User: The target is a bacterial nucleotide-binding protein of the universal stress protein (UspA) family. Where does this 68-residue minibinder sit on it?

Target: MYKKIMVAVDGSDAAQQALEEAVNIAKTYNATLRIVHCISGDTEVDRGAGLEILKRSKSNIDALSVETSLLKAEAEYGLAGIVDAIAAAVSEWGADLLAVGTSHRQGLERFYIGSVAERLITKVNASVLLFRPKKG

Starting binder: SEEEEIKAIVSEVGKVFPGLEKLLDIAVRSVLEGLVEQIIYYSKEGIFIVARNDGRVVLKVKDFKDLQ

Expert: The binder's first strand pairs with the target strand running from Ser127 to Arg132, while its second helix lies against the target helix spanning Glu21 to Tyr29. All structures here are predicted, and each effect comes from a computed assessment of the interface rather than a measurement.

User: What happens with binder mutations Lys22 to Ile, Glu37 to Gln and Ile39 to Arg?

Expert: Predicted affinity is far lower, and the variant cannot be placed reliably. Ile39 rests against target Leu129 and Phe131, so a charge in that nonpolar patch is a plausible cause, though the other mutations may contribute.

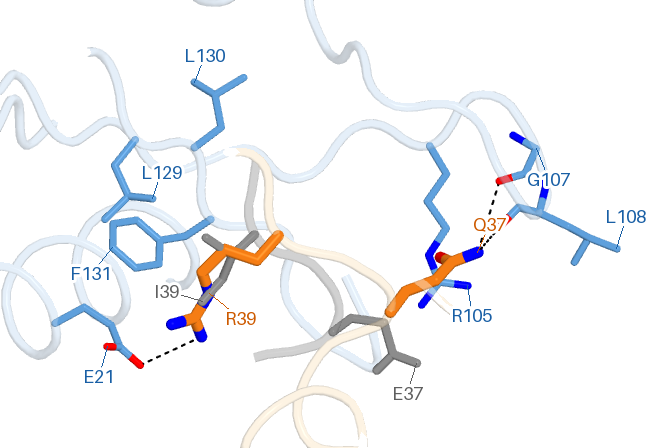
Ile39 to Arg and Glu37 to Gln near target Leu129 and Phe131, with old side chains gray, new ones orange and target residues blue. These views use one predicted model apiece and draw its polar contacts as dashes; the text follows the consensus of the predictions, so the two can differ.

User: And Glu37 to Leu, Ile39 to Ala and Tyr42 to Arg?

Expert: Computed binding goes down, again without a dependable pose, so the start remains the current lead. Alanine shortens the side chain facing target Phe131, and arginine brings charge where Tyr42 meets target Ile113, Ile121 and Leu130. Either could weaken the strand's packing.

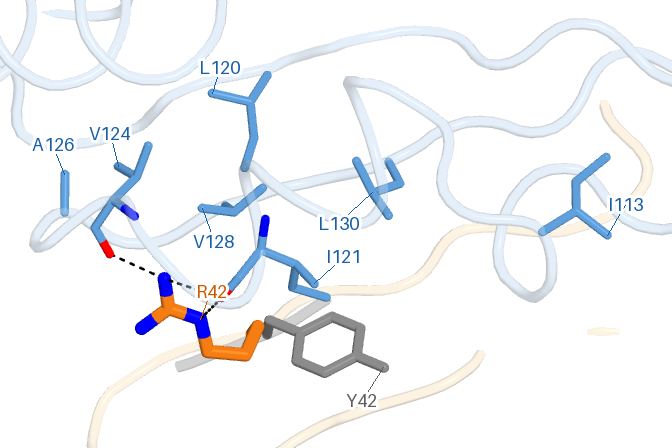
Tyr42 to Arg near target Ile113, Ile121 and Leu130.

User: What about Leu20 to Glu with Ser30 to Arg?

Expert: The modelled interface improves, making this the current lead. In a binder loop, Glu20 gives up leucine's contact with target Met1 but adds a hydrogen bond to target Tyr2. On the helix, Arg30 replaces serine's hydrogen bond to target Glu21 with a salt bridge and packing. Both look helpful, but their effects cannot be separated.

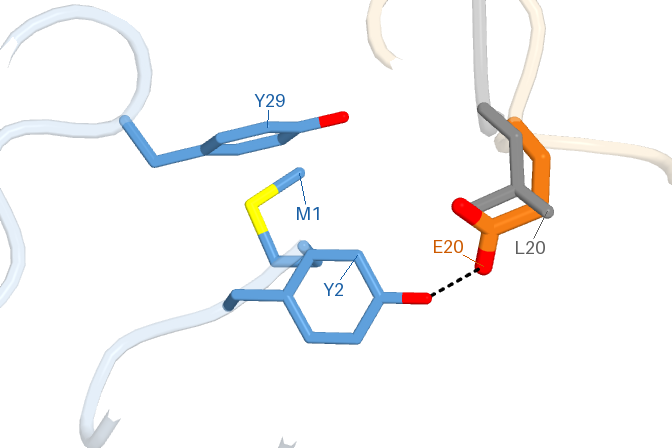
Leu20 to Glu beside target Met1, Tyr2 and Tyr29.

User: From there, Val36 to Gly and Glu37 to Pro?

Expert: Computed binding drops sharply, leaving the binder's placement uncertain. Glycine removes a loop side chain that touches target Gln17, Glu21 and Phe131. Proline lacks a backbone NH, which may disturb the pairing between Glu37 and target Arg132.

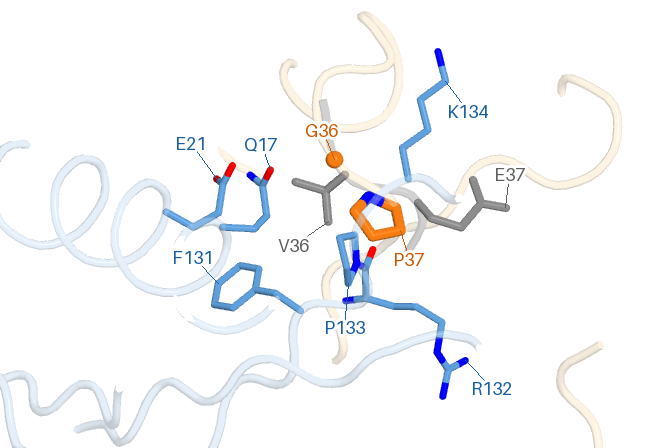
Glu37 to Pro and Val36 to Gly, overlaid on the earlier pose near target Phe131 and Arg132.

User: How do Lys22 to Tyr, Ile26 to Asp and Tyr41 to Leu fare?

Expert: The modelled interface deteriorates badly. Ile26 lies against target Ile25 and Thr28, whereas aspartate puts a like charge near target Glu21. Leu41 loses tyrosine's hydrogen bonds to target Tyr2 and Ser127, and position 22 loses contact with target Tyr29. Repulsion and lost contacts probably combine.

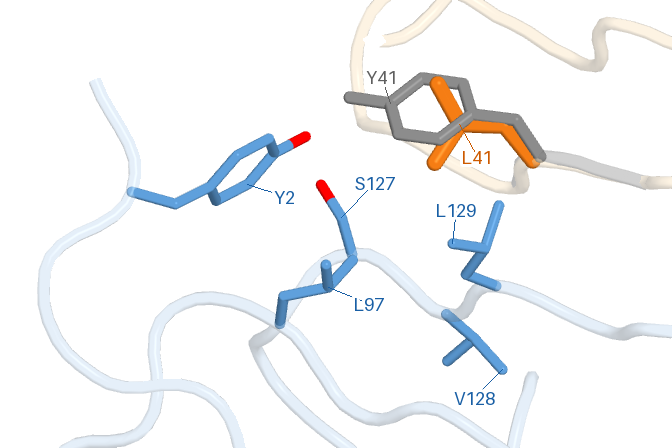
Tyr41 to Leu near target Tyr2, Ser127 and Leu129.

User: What does Lys22 to Val with Glu37 to Leu do?

Expert: It gives much lower predicted affinity, and no trustworthy pose emerges. Lys22 leans on target Thr28 and Tyr29, and Glu37 pairs with target Arg132 through its backbone, but those contacts do not reveal which mutation matters.

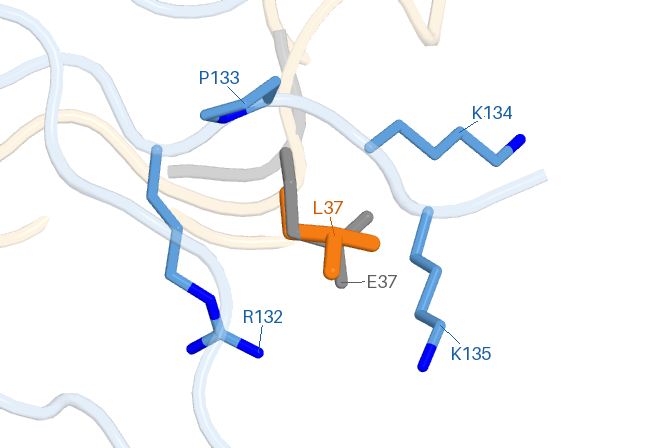
Glu37 to Leu beside target Arg132, Pro133 and Lys134.

User: And Ala27 to Leu, Gln38 to Trp and Asn53 to Glu?

Expert: Predicted affinity is higher, and all three mutations enter the current lead. Neither Ala27 nor Asn53 touches the target consistently, whereas Leu27 reaches from the helix to target Leu129 and Phe131, and Glu53, on the second strand, forms a salt bridge with target Arg110. Trp38 keeps the strand pairing, lies against target Phe111 and Leu130, and hydrogen-bonds to Arg110's backbone. Added nonpolar contact and charge pairing may both help.

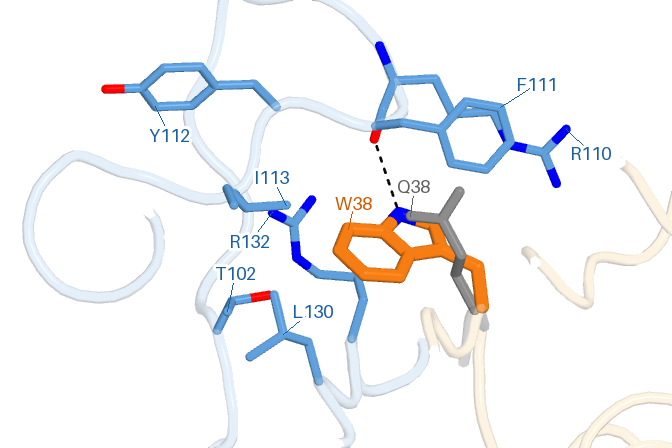
Gln38 to Trp among target Arg110, Phe111, Leu130 and Arg132.

User: What about Lys22 to Val, Leu35 to Ser and Trp38 to Asp?

Expert: Computed binding is about the same, so the current lead stays. Asp38 trades tryptophan's broad packing for a salt bridge with target Arg132, while the binder's salt bridges to target Arg110 disappear. Val22 still touches target Tyr29, and Ser35 gains a backbone hydrogen bond with target Gln17. Gains and losses may cancel.

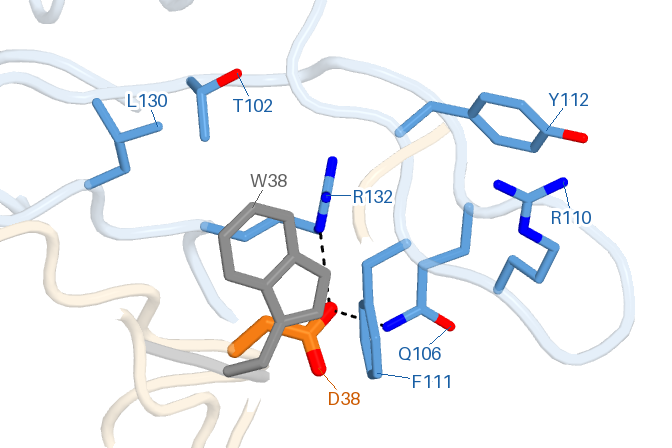
Trp38 to Asp near target Phe111 and Arg132.

User: How about Tyr41 to His with Ala51 to Glu?

Expert: Predicted affinity is much lower. His41 retains the hydrogen bond to target Tyr2 but loses the one to Ser127. On the second strand, Glu51 exchanges alanine's contact with target Phe111 for a salt bridge to Arg110. The smaller ring, or a charge beside a nonpolar surface, may outweigh that gain.

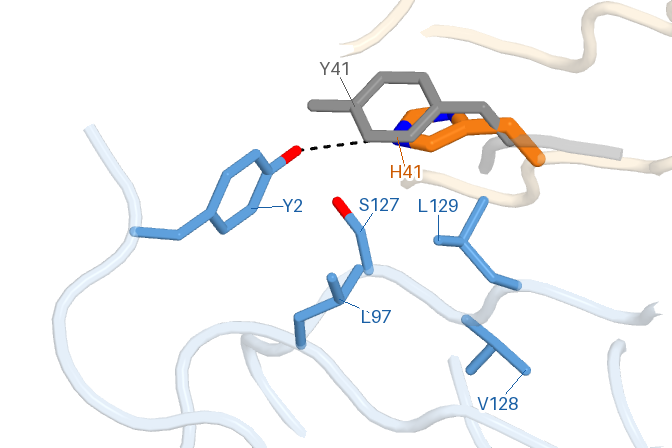
Tyr41 to His near target Tyr2, Ser127 and Leu129.

User: And Glu37 to Leu with Leu67 to Val?

Expert: Computed binding goes down steeply, with no reliable arrangement of the complex. In the current lead, Glu37 forms salt bridges with target Arg110 and Lys134, which leucine cannot make. Leu67, near the binder's end, only grazes target Ile121. The contacts leave the cause unresolved.

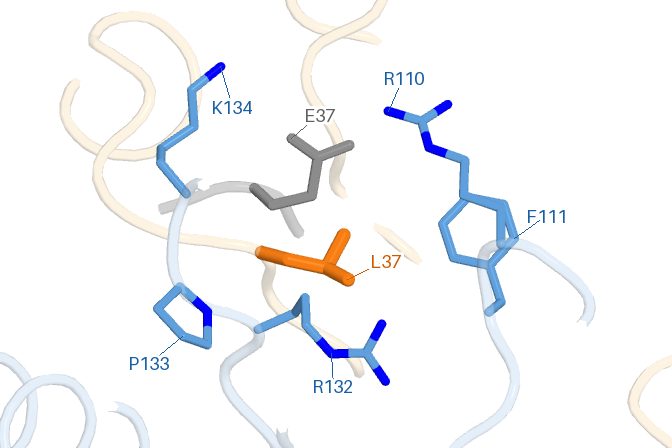
Glu37 to Leu, overlaid on the earlier pose near target Arg110, Arg132 and Lys134.

User: What follows from Tyr42 to Gln and Ala51 to Gly?

Expert: Predicted affinity barely moves, and neither mutation is kept. Gln42 preserves the backbone pairing with target Val128 and contact with Ile121 but leaves Leu130, while Gly51 leaves target Phe111. Binder Ile40 picks up both of those lost partners, perhaps compensating.

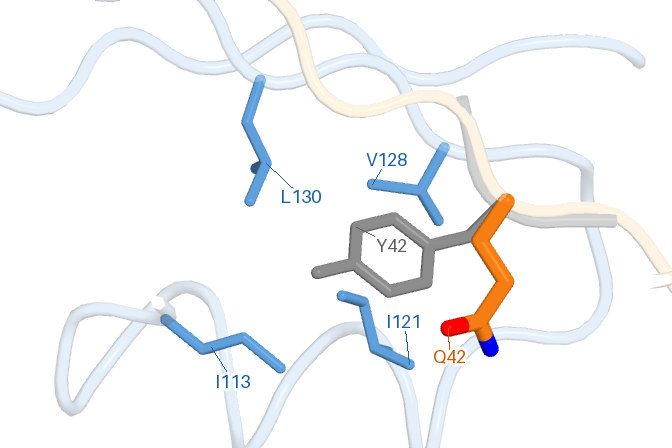
Tyr42 to Gln near target Ile121, Val128 and Leu130.

User: And Glu2 to Lys with Leu35 to Lys?

Expert: The modelled interface holds level, so the current lead stands. Position 2, in the first helix, has no lasting target contact either way. Leu35 merely brushes the target, and the new backbone hydrogen bond between Lys35 and target Gln17 brings no evident benefit.

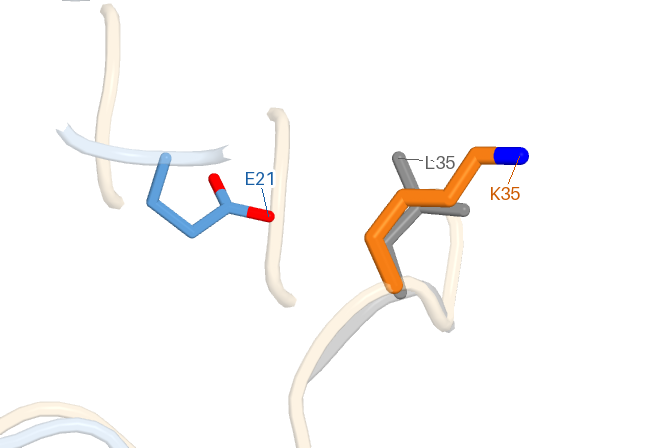
Leu35 to Lys with target Glu21.

User: What about Val36 to Gly with Tyr42 to Phe?

Expert: There is a large fall in computed binding. Phe42 keeps tyrosine's contacts, but Gly36 loses valine's packing against target Gln17, Glu21 and Phe131, and binder Leu27 also parts from Phe131. That suggests glycine is the costlier mutation, possibly also by loosening the loop, though it is never tested alone.

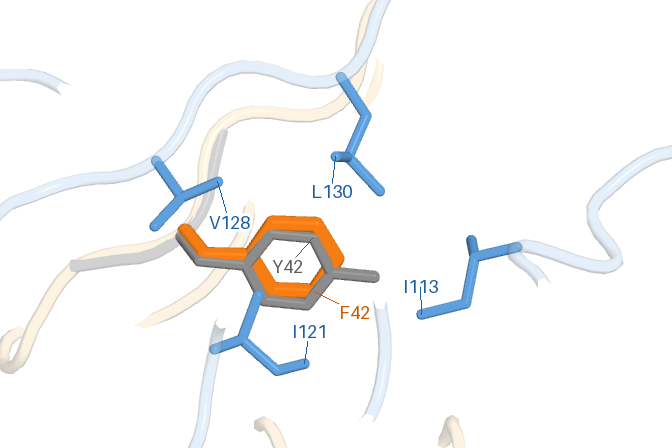
Tyr42 to Phe near target Ile121, Val128 and Leu130.

User: How do Lys22 to Gly, Arg30 to Lys and Glu37 to Arg fare?

Expert: The modelled interface deteriorates severely, and the pose becomes uncertain. Glycine removes the side chain lying on target Thr28 and Tyr29 and may destabilize the helix. Lys30 could alter the salt bridge to target Glu21, while Arg37 may repel target Arg110 and Lys134.

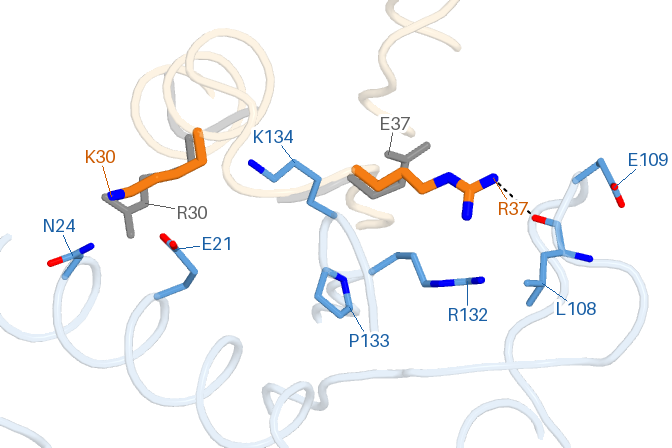
Glu37 to Arg and Arg30 to Lys near target Glu21, Arg132 and Lys134.

User: And Glu37 to Leu with Trp38 to Gln?

Expert: Computed binding goes up, and this variant becomes the current lead. Leu37 loses glutamate's salt bridges but keeps its backbone pairing and packing with target Arg132. Gln38 gives up tryptophan's packing and hydrogen-bonds to Arg132, while binder Ile40 gains contact with target Leu130. These contacts do not fully explain the gain. Since the other Leu37 variants have lower predicted affinity, the accompanying residues appear to matter.

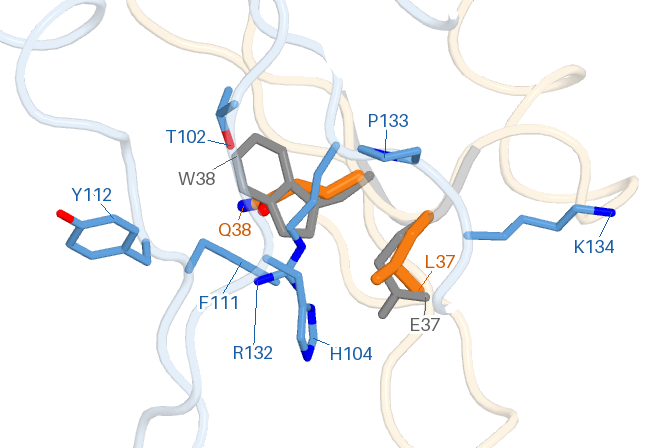
Trp38 to Gln and Glu37 to Leu near target Phe111, Arg132 and Lys134.

User: What about Gly34 to Gln with Gln38 to Glu?

Expert: Predicted affinity ends up far lower, although Glu38 forms a salt bridge with target Arg132 in place of glutamine's hydrogen bond. Position 34 only skims target Lys134 either way, so the contacts offer no explanation. The variant containing Asp38 tolerates an acid there, which hints that the loop may need glycine's backbone freedom.

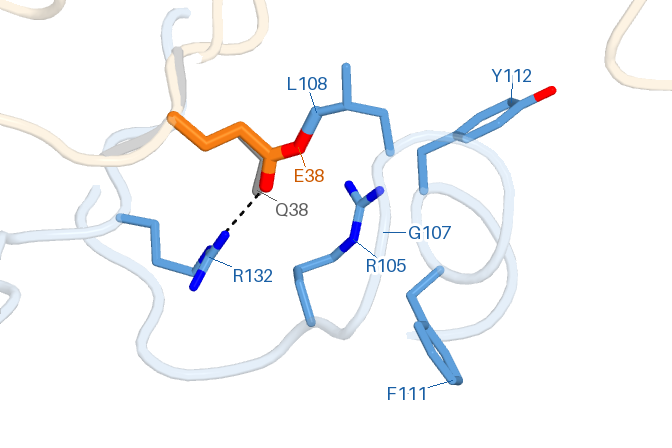
Gln38 to Glu near target Phe111 and Arg132.

User: Which design comes out best overall?

Expert: It is the variant carrying Leu20 to Glu, Ala27 to Leu, Ser30 to Arg, Glu37 to Leu and Asn53 to Glu, with Gln38 as at the start. Its predicted affinity is far higher than the starting binder's, and its interface is modelled with confidence.

Final binder: SEEEEIKAIVSEVGKVFPGEEKLLDILVRRVLEGLVLQIIYYSKEGIFIVAREDGRVVLKVKDFKDLQ

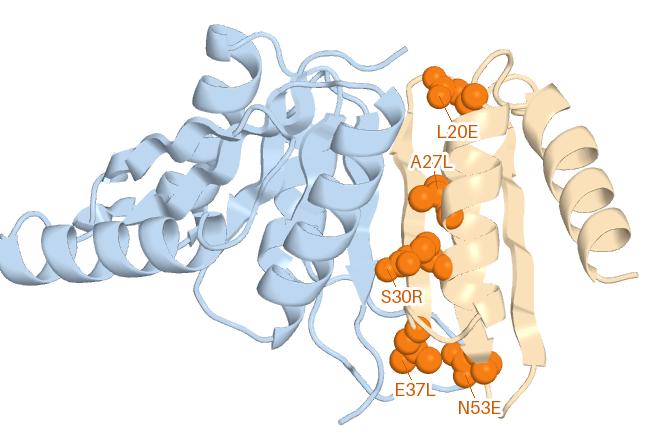
The final complex, with the target pale blue, the binder pale orange and side chains that differ from the start as orange spheres.

User: What does this target want from a binder?

Expert: The predictions favor a strand whose backbone pairs with target Val128, Leu130 and Arg132. Along it, they favor nonpolar Ile39 against target Phe131, Ile40 against Leu130, and Tyr41, which combines packing with a hydrogen bond to target Tyr2. Leu37 with Gln38 is the best pairing seen beside target Arg132, and position 42 can accept glutamine in at least one setting.

Around the helix, they favor nonpolar Ile26 and Leu27, positive Arg30 facing target Glu21, and a hydrogen-bonding Glu20 beside target Tyr2, with Gly34 and Val36 retained in the connecting loop.

They disfavor variants that put charge at binder positions 26, 39 or 51, shrink Tyr41, strip Val36 to glycine, or place proline or arginine at 37. Every variant combines mutations, so these preferences are inferences, and a new salt bridge does not guarantee higher predicted affinity.